# Designing a nanobody against cytochrome c-550-like protein

The target is the cytochrome c-550-like protein of *Thermostichus vulcanus*.

Target sequence: AAGVDNYVIQYLKVTDTVELPVNDRGETKTFTAVDLTRGKRLFEENCKNCHVGGSTLPNPLVSLSLKDLKGATPPRDTIASLVAFQRSPKSYDGSEESYSCRRVSEDWLTTEQLETLAAFILRAAAVAPGWGVESFPDSAP

Starting nanobody, numbered sequentially rather than by an antibody scheme: EVQLVESGGGLVQAGGSLRLFCAASGFTYSYGPSAWLRQAPGKRREWVATIGYTGFTAYADSVKDRFTISRDNAKNTVSLQMNSLKPEDTAIYFCARTDSPYGFFNPNNAPYWGQGTQVTVSS

Predicted complex (target, then binder):
């Protein structure tokens, strides 16, 4: 359909809408394939230099796999938690500020834009083949 | 004349099981997002489980792996299977929902609620 990236259709399996968790209190939100397409563009523009295919390059801290998102303190596996992380990045154990990821101010991206970015990341982490996996597994030790 | 009516509550011994039902009538869509919440005496209402229009489910940590939310679109009912019940599960259980399948759903501020059904788990 017009305005929808083929990746969203083919790999995220969203032709119309998807429901995603907003927080750990049962709130949910519907995102359209167009929303996810917008989130993908934002990801490519702002995140993929360090997170190609949801991994972390070149010397990673933590990937964007669902396992790694859930394992953060606090967990980063909901829309609200990802938006909060991007507004004020913390270390993986939550003990201090992190400077390895850029803080995203309201002047840079609105909350609505960050929600589409978060939706793209969460959907990719849930269903996209190879998301969060290193590019060349045979290079492992 | 939208109505939600809970049933299936009662007294059960710890370790036992109950199944709650939430019958809906007057709604435009049988598959709108629905949730169960509970409130023990003197405590805040607590979210228990959500089922979305696509069948997406989510659970509070305190009930995960013990409770299962499900929906029968043909009968316009949502149910909550509660296994391995503990005294801490004692509460009035409410079903809540919206008549819109799309958009934002907040169980704690849902537009439609049942009157609740009492669940009591004895030790």
């Amino acid at each position: 359909a017009a305005g929808v990236d083929n990746y969203v259709i083919q790999y995220l399996k969203v032709t119309d809408t998807v429901e995603l968790p907003v927080n750990d209190r049962g709130e949910t939100k519907t995102f359209t394939a167009v929303d996810l397409t917008r989130g993908k563009r934002l990801f490519e523009e702002n995140c993929k230099n360090c997170h190609v295919g949801g991994s972390t390059l070149p010397n990673p801290l933590v990937s964007l796999s669902l396992k790694d998102l859930k394992g953060a303190t606090p967990p980063r596996d909901t829309i609200a938690s990802l938006v909060a992380f991007q507004r004020s990045p913390k270390s993986y154990d939550g003990s201090e500020e992190s400077y390895s990821c850029r803080r995203v101010s309201e002047d840079w991206l609105t909350t609505e834009q960050l929600e589409t970015l978060a939706a793209f990341i969460l959907r990719a982490a849930a269903v996209a083949p190879g998301w969060g996996v290193e590019s060349f597994p045979d290079s492992a030790p | 004349e939208v109505q939600l009516v809970e049933s299936g509550g009662g007294l059960v011994q710890a370790g036992g099981s109950l199944r709650l039902f939430c019958a809906a009538s007057g709604f435009t869509y049988s598959y709108g997002p629905s949730a169960w919440l509970r409130q023990a005496p003197g405590k805040r209402r607590e979210w228990v489980a959500t089922i979305g229009y696509t069948g997406f489910t989510a659970y509070a940590d305190s009930v995960k792996d013990r409770f299962t939310i499900s929906r029968d679109n043909a009968k316009n009912t949502v149910s909550l299977q509660m296994n391995s019940l503990k005294p801490e599960d004692t509460a009035i259980y409410f079903c809540a929902r919206t008549d819109s399948p799309y958009g934002f759903f907040n169980p704690n501020n849902a537009p439609y609620w049942g009157q609740g059904t009492q669940v009591t788990v004895s030790s």

All structures and binding changes described here are computational predictions, not laboratory observations.

## Trial 1: Tyr102Phe + Phe105Pro

Both changes fall in CDR3, the nanobody's third binding loop. Tyr102 grazes target Thr17 and Thr30, while Phe105 hydrogen-bonds to target Thr28, backbone to backbone.

Predicted binding is far weaker than for the starting design, which remains the running best. No reliable pose emerges. Proline may distort the backbone pairing, or the loop may need the phenyl ring to hold its shape.

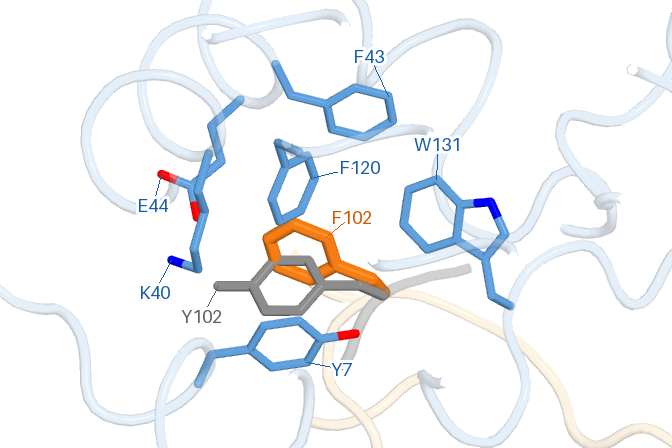
Tyr102Phe, with the old binder overlaid on the new pose: old side chain gray, new one orange, and target residues including Tyr7, Phe43 and Trp131 blue. Each close-up shows one of several predicted models, with close polar atoms joined by dashes; only those that persist from model to model count as bonds in the text.

## Trial 2: Tyr53Arg + Asn106Tyr

In CDR2, Tyr53 hydrogen-bonds to target Thr17 and meets Glu19 through packing and a backbone hydrogen bond. In CDR3, Asn106 rests against target Glu27.

Computed binding drops sharply, and the pair is discarded. Arginine near a glutamate looks attractive on paper, but the pose is too uncertain to explain the loss.

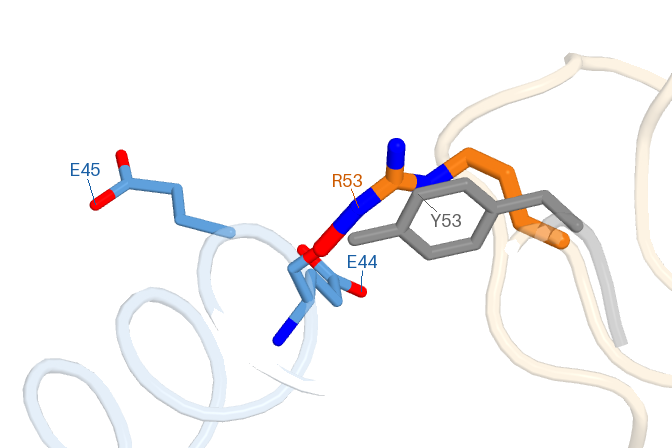
Tyr53Arg with target Glu44 and Glu45, the old binder overlaid on the new pose.

## Trial 3: Tyr102Leu + Phe105His

These changes replace Tyr102, at the fringe of target Thr17 and Thr30, and Phe105, the backbone partner of target Thr28.

The result is much weaker predicted binding, so neither stays. The nanobody cannot be placed with confidence. Histidine can make ordinary backbone bonds, which hints that the Phe105 side chain itself matters, although Leu102 could also be responsible.

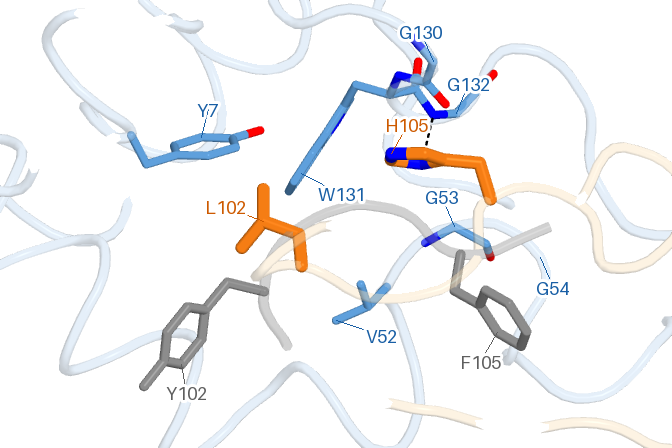
Phe105His + Tyr102Leu in overlay, with target Tyr7, Val52 and Trp131.

## Trial 4: Thr54His + Phe104Gln

Thr54 in CDR2 hydrogen-bonds to target Glu19 through both backbone and side chain. Phe104 in CDR3 lies against target Val22 and Glu27.

Computed binding is about the same, and the running best stands. His54 bonds to the backbone of target Thr17 and touches Val18 and Arg123, while Gln104 bonds to target Glu27 and leans on Lys29. The new contacts may simply offset those given up.

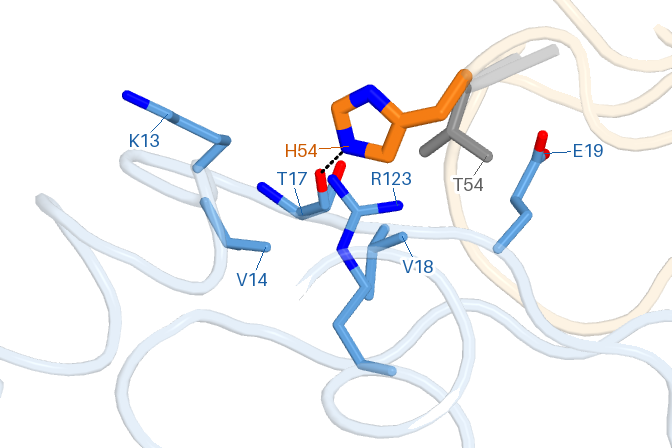
Thr54His in overlay, with target Thr17, Val18, Glu19 and Arg123.

## Trial 5: Thr54Ala + Phe104Tyr + Pro107Glu + Asn108Asp

Thr54 bonds to target Glu19, and Phe104 contacts target Val22 and Glu27. Further along CDR3, Pro107 sits against target Gly26 and Glu27, while Asn108 has no lasting partner.

Predicted binding is far weaker, and all four changes are dropped. No dependable pose remains. Adding two acids near a target loop bearing Asp24 and Glu27 could cause repulsion, but no single change can be blamed.

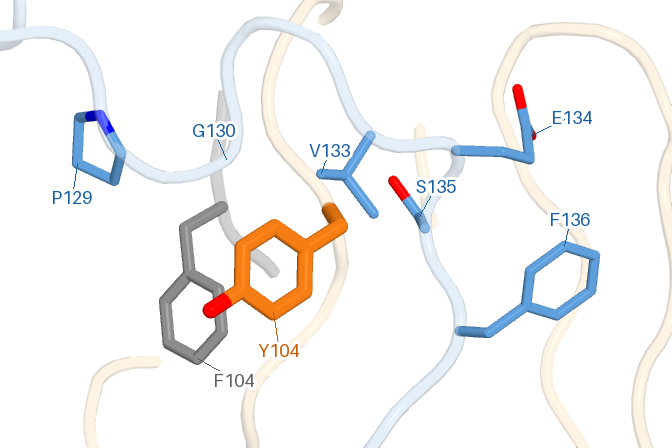
Phe104Tyr in overlay, with target Pro129, Val133 and Phe136.

## Trial 6: Thr54Leu + Phe56Tyr

Both positions belong to CDR2. Thr54 hydrogen-bonds to target Glu19, and Phe56 covers the target strand residues Pro21 and Thr28.

Computed binding goes down, leaving the starting design ahead. Tyr56 keeps the same partners. Leu54 packs against target Val18 and Glu19 and retains the backbone bond, but the side-chain bond is gone. Trading a polar group for hydrocarbon beside an acid is a plausible cost.

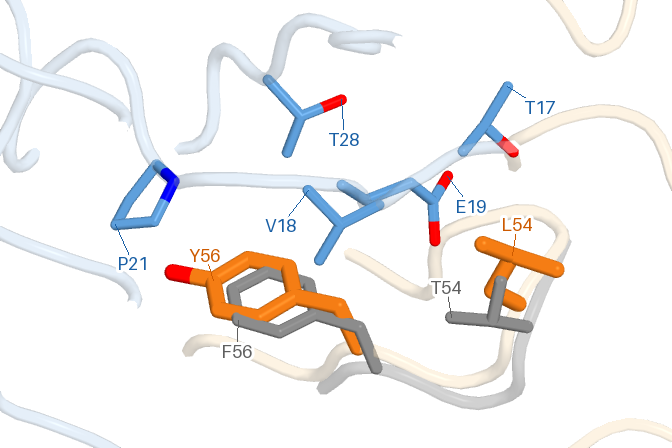
Phe56Tyr + Thr54Leu with target Val18, Glu19, Pro21 and Thr28.

## Trial 7: Thr54Lys + Phe104Tyr

This pair alters Thr54, bonded to target Glu19, and Phe104, nestled against target Val22 and Glu27.

Predicted binding is stronger, making this the running best. Lys54 keeps the backbone bond to Glu19 and forms a salt bridge with target Asp16. Tyr104 preserves the ring's packing and adds a hydrogen bond to Glu27. Each offers a donor to a target acid, so either or both may account for the gain.

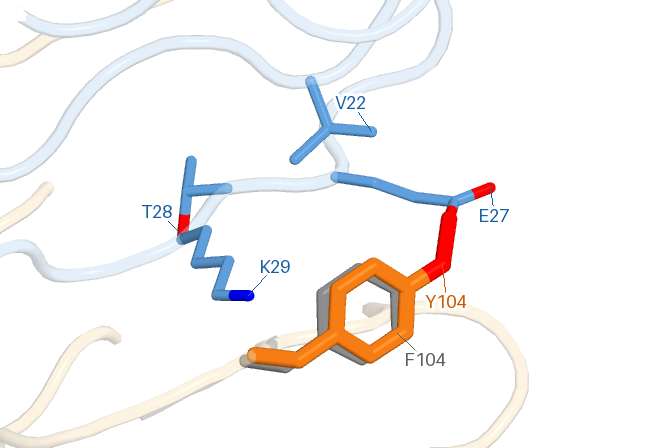
Phe104Tyr with target Val22, Glu27, Thr28 and Lys29.

## Trial 8: Tyr29Ser + Ala58Leu + Pro101Ile + Asn108Asp

The nanobody's Tyr29 (CDR1), Ala58 (CDR2) and Asn108 (CDR3) make no consistent target contact. Pro101 in CDR3 bonds through its backbone to target Thr30.

Computed binding goes up, and all four changes carry forward. Leu58 reaches target Pro21 and Gly26, and Asp108 forms a salt bridge with target Arg25. Ile101 keeps the backbone bond, while Ser29 still lacks a partner. The extra packing and charge pairing are plausible contributors, though neither is tested alone.

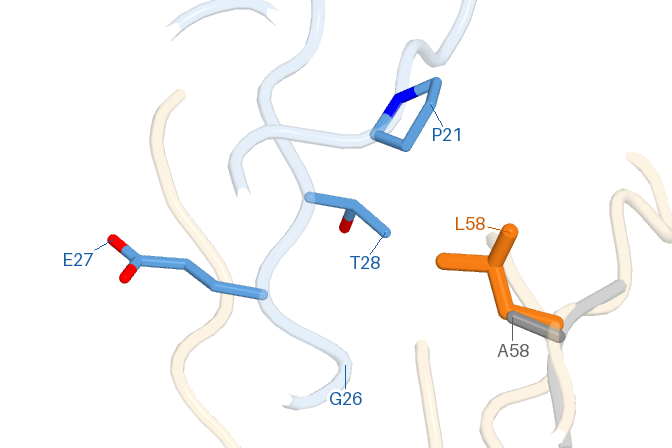
Ala58Leu with target Pro21, Gly26, Glu27 and Thr28.

## Trial 9: Phe56Tyr + Leu58Gly + Tyr102Phe + Phe105Ser

Phe56 now spans target Glu19, Leu20, Pro21 and Thr28, and Leu58 meets target Pro21 and Gly26. Tyr102 brushes target Thr17 and Thr30, and Phe105 pairs with the Thr28 backbone.

A steep fall in computed binding leaves the running best in place. The pose is unreliable, but stripping away the bulky Leu58 and Phe105 side chains may cost both packing and loop support.

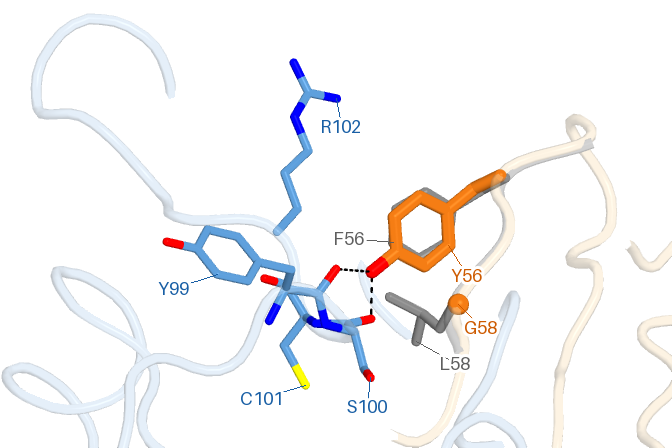
Phe56Tyr + Leu58Gly in overlay, with target Tyr99, Ser100, Cys101 and Arg102.

## Trial 10: Tyr53Arg + Gly103Gln + Tyr104Gln + Phe105Asn

Tyr53 contacts target Glu19. Gly103 and Phe105 pair with the target backbone at Thr30 and Thr28. Between them, Tyr104 touches target Val22, Glu27 and Lys29 and hydrogen-bonds to Glu115.

Predicted binding becomes much weaker, and nothing is kept. No convincing pose is found. Rewriting three consecutive CDR3 residues, including a flexible glycine, may spoil their fit along the target strand.

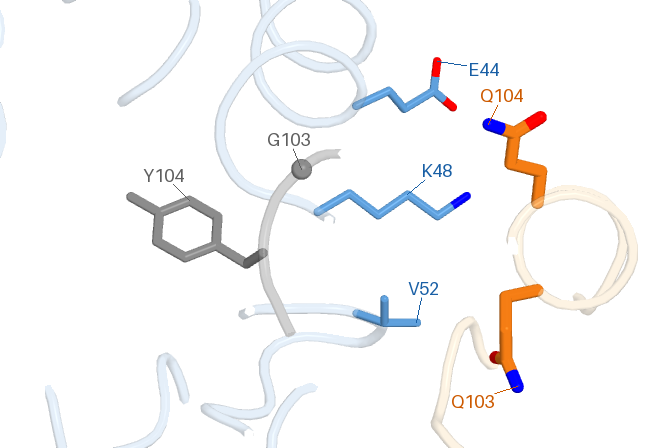
Tyr104Gln + Gly103Gln in overlay, with target Glu44, Lys48 and Val52.

## Trial 11: Lys54Asp + Phe56Tyr + Phe105Arg + Pro107Glu

Lys54 pairs with target Asp16 and bonds to Thr17 and Glu19, while Phe56 covers the patch around target Pro21. Phe105 bonds to target Thr28, and Pro107 abuts target Gly26 and Glu27.

Computed binding goes far down, so the set is rejected. The new contacts are uncertain. Aspartate at position 54 would face a like charge in Asp16, one of several possible causes.

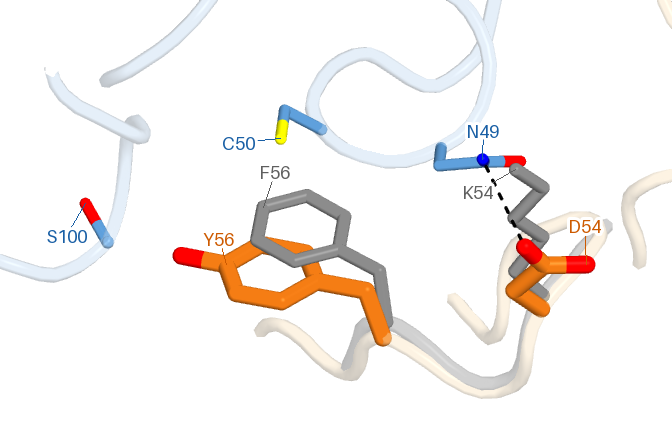
Phe56Tyr + Lys54Asp in overlay, with target Asn49, Cys50 and Ser100.

## Trial 12: Gly52His + Lys54Tyr + Phe56Asn + Tyr102Ala

Gly52 in CDR2 only skims target Glu19, as Tyr102 does target Thr17 and Thr30. Lys54 supplies the salt bridge to target Asp16, and Phe56 packs around target Pro21.

This variant's predicted binding is far weaker, and the running best holds. Its placement is doubtful, but losing a positive charge and two existing aromatic side chains together could explain the decline.

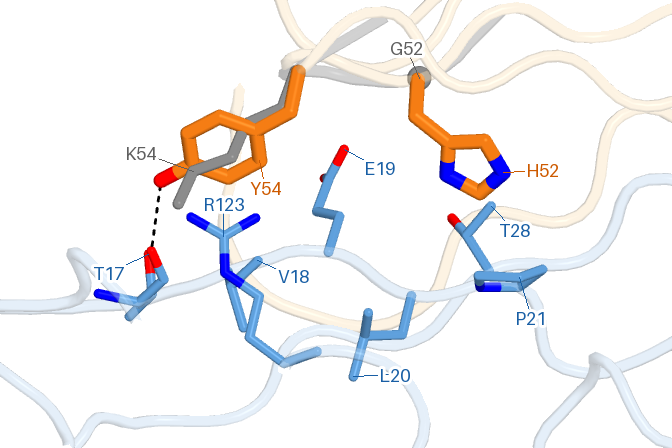
Lys54Tyr + Gly52His in overlay, with target Thr17, Glu19, Pro21 and Thr28.

## Trial 13: Phe56Tyr + Tyr102Phe

Phe56 lies across target Glu19, Leu20, Pro21 and Thr28, while Tyr102 makes glancing contact with target Thr17 and Thr30.

Computed binding is essentially unchanged, and the pair is not adopted. Tyr56 covers the same patch, and Phe102 still grazes Thr30. Both swaps appear tolerable, which points suspicion at their companions in earlier trials, notably Phe105Pro and Thr54Leu.

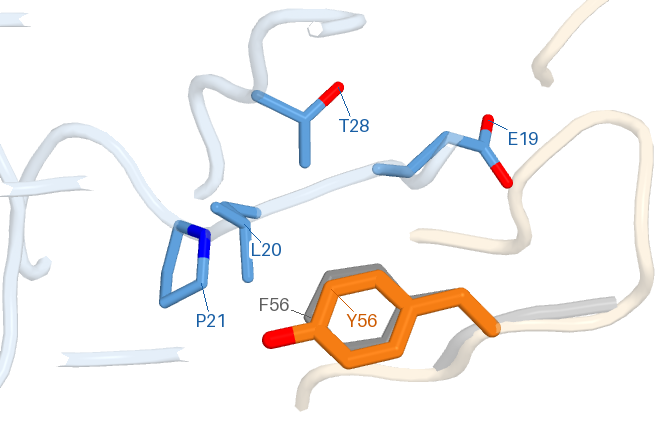
Phe56Tyr with target Glu19, Leu20, Pro21 and Thr28.

## Trial 14: Gly52Lys + Asp108Gln

Gly52 scarcely reaches target Glu19, whereas Asp108 holds a salt bridge with target Arg25.

Predicted binding comes out stronger, and this becomes the running best. Lys52 lies along Glu19, forms a salt bridge with it and hydrogen-bonds to target Thr28. Gln108 has no stable contact. Elsewhere, the nanobody's Gly103 and Tyr104 regain hydrogen bonds while Thr50 and Tyr53 lose theirs. The lysine's contacts plausibly outweigh the losses, though its effect is not isolated.

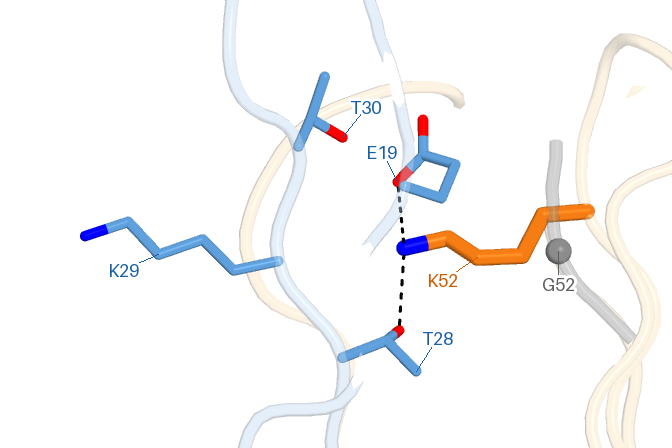
Gly52Lys with target Glu19, Thr28, Lys29 and Thr30.

## What this target wants from a binder

The overall best design comes from trial 14, with far stronger predicted binding than the start. It carries Tyr29Ser + Gly52Lys + Thr54Lys + Ala58Leu + Pro101Ile + Phe104Tyr + Asn108Gln.

Final sequence: EVQLVESGGGLVQAGGSLRLFCAASGFTSSYGPSAWLRQAPGKRREWVATIKYKGFTLYADSVKDRFTISRDNAKNTVSLQMNSLKPEDTAIYFCARTDSIYGYFNPQNAPYWGQGTQVTVSS

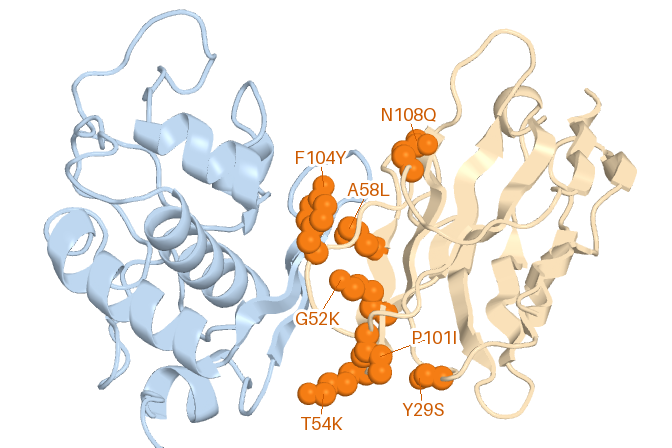
The final complex, with the target pale blue, the binder pale orange and side chains that differ from the start as orange spheres.

In CDR2, the predictions favor long, positive side chains facing the target's acids: Lys52 at Glu19 and Lys54 at Asp16. Beside them, they favor an aromatic ring at binder position 56 and a hydrophobic side chain such as leucine at 58, covering the target surface around Pro21 and Thr28.

In CDR3, they favor keeping Gly103 and Phe105 paired with the target backbone at Thr30 and Thr28, with Tyr104 offering both a ring and a donor to target Glu27. Pro107 and framework Trp47 rest against the target loop around Gly26. The salt bridge from binder position 108 appears dispensable.

The predictions discourage leucine or an acid at binder position 54, arginine at 53, glutamate at 107 and every tested replacement of Phe105. Each was tried alongside other changes, so these cautions are inferences from combinations.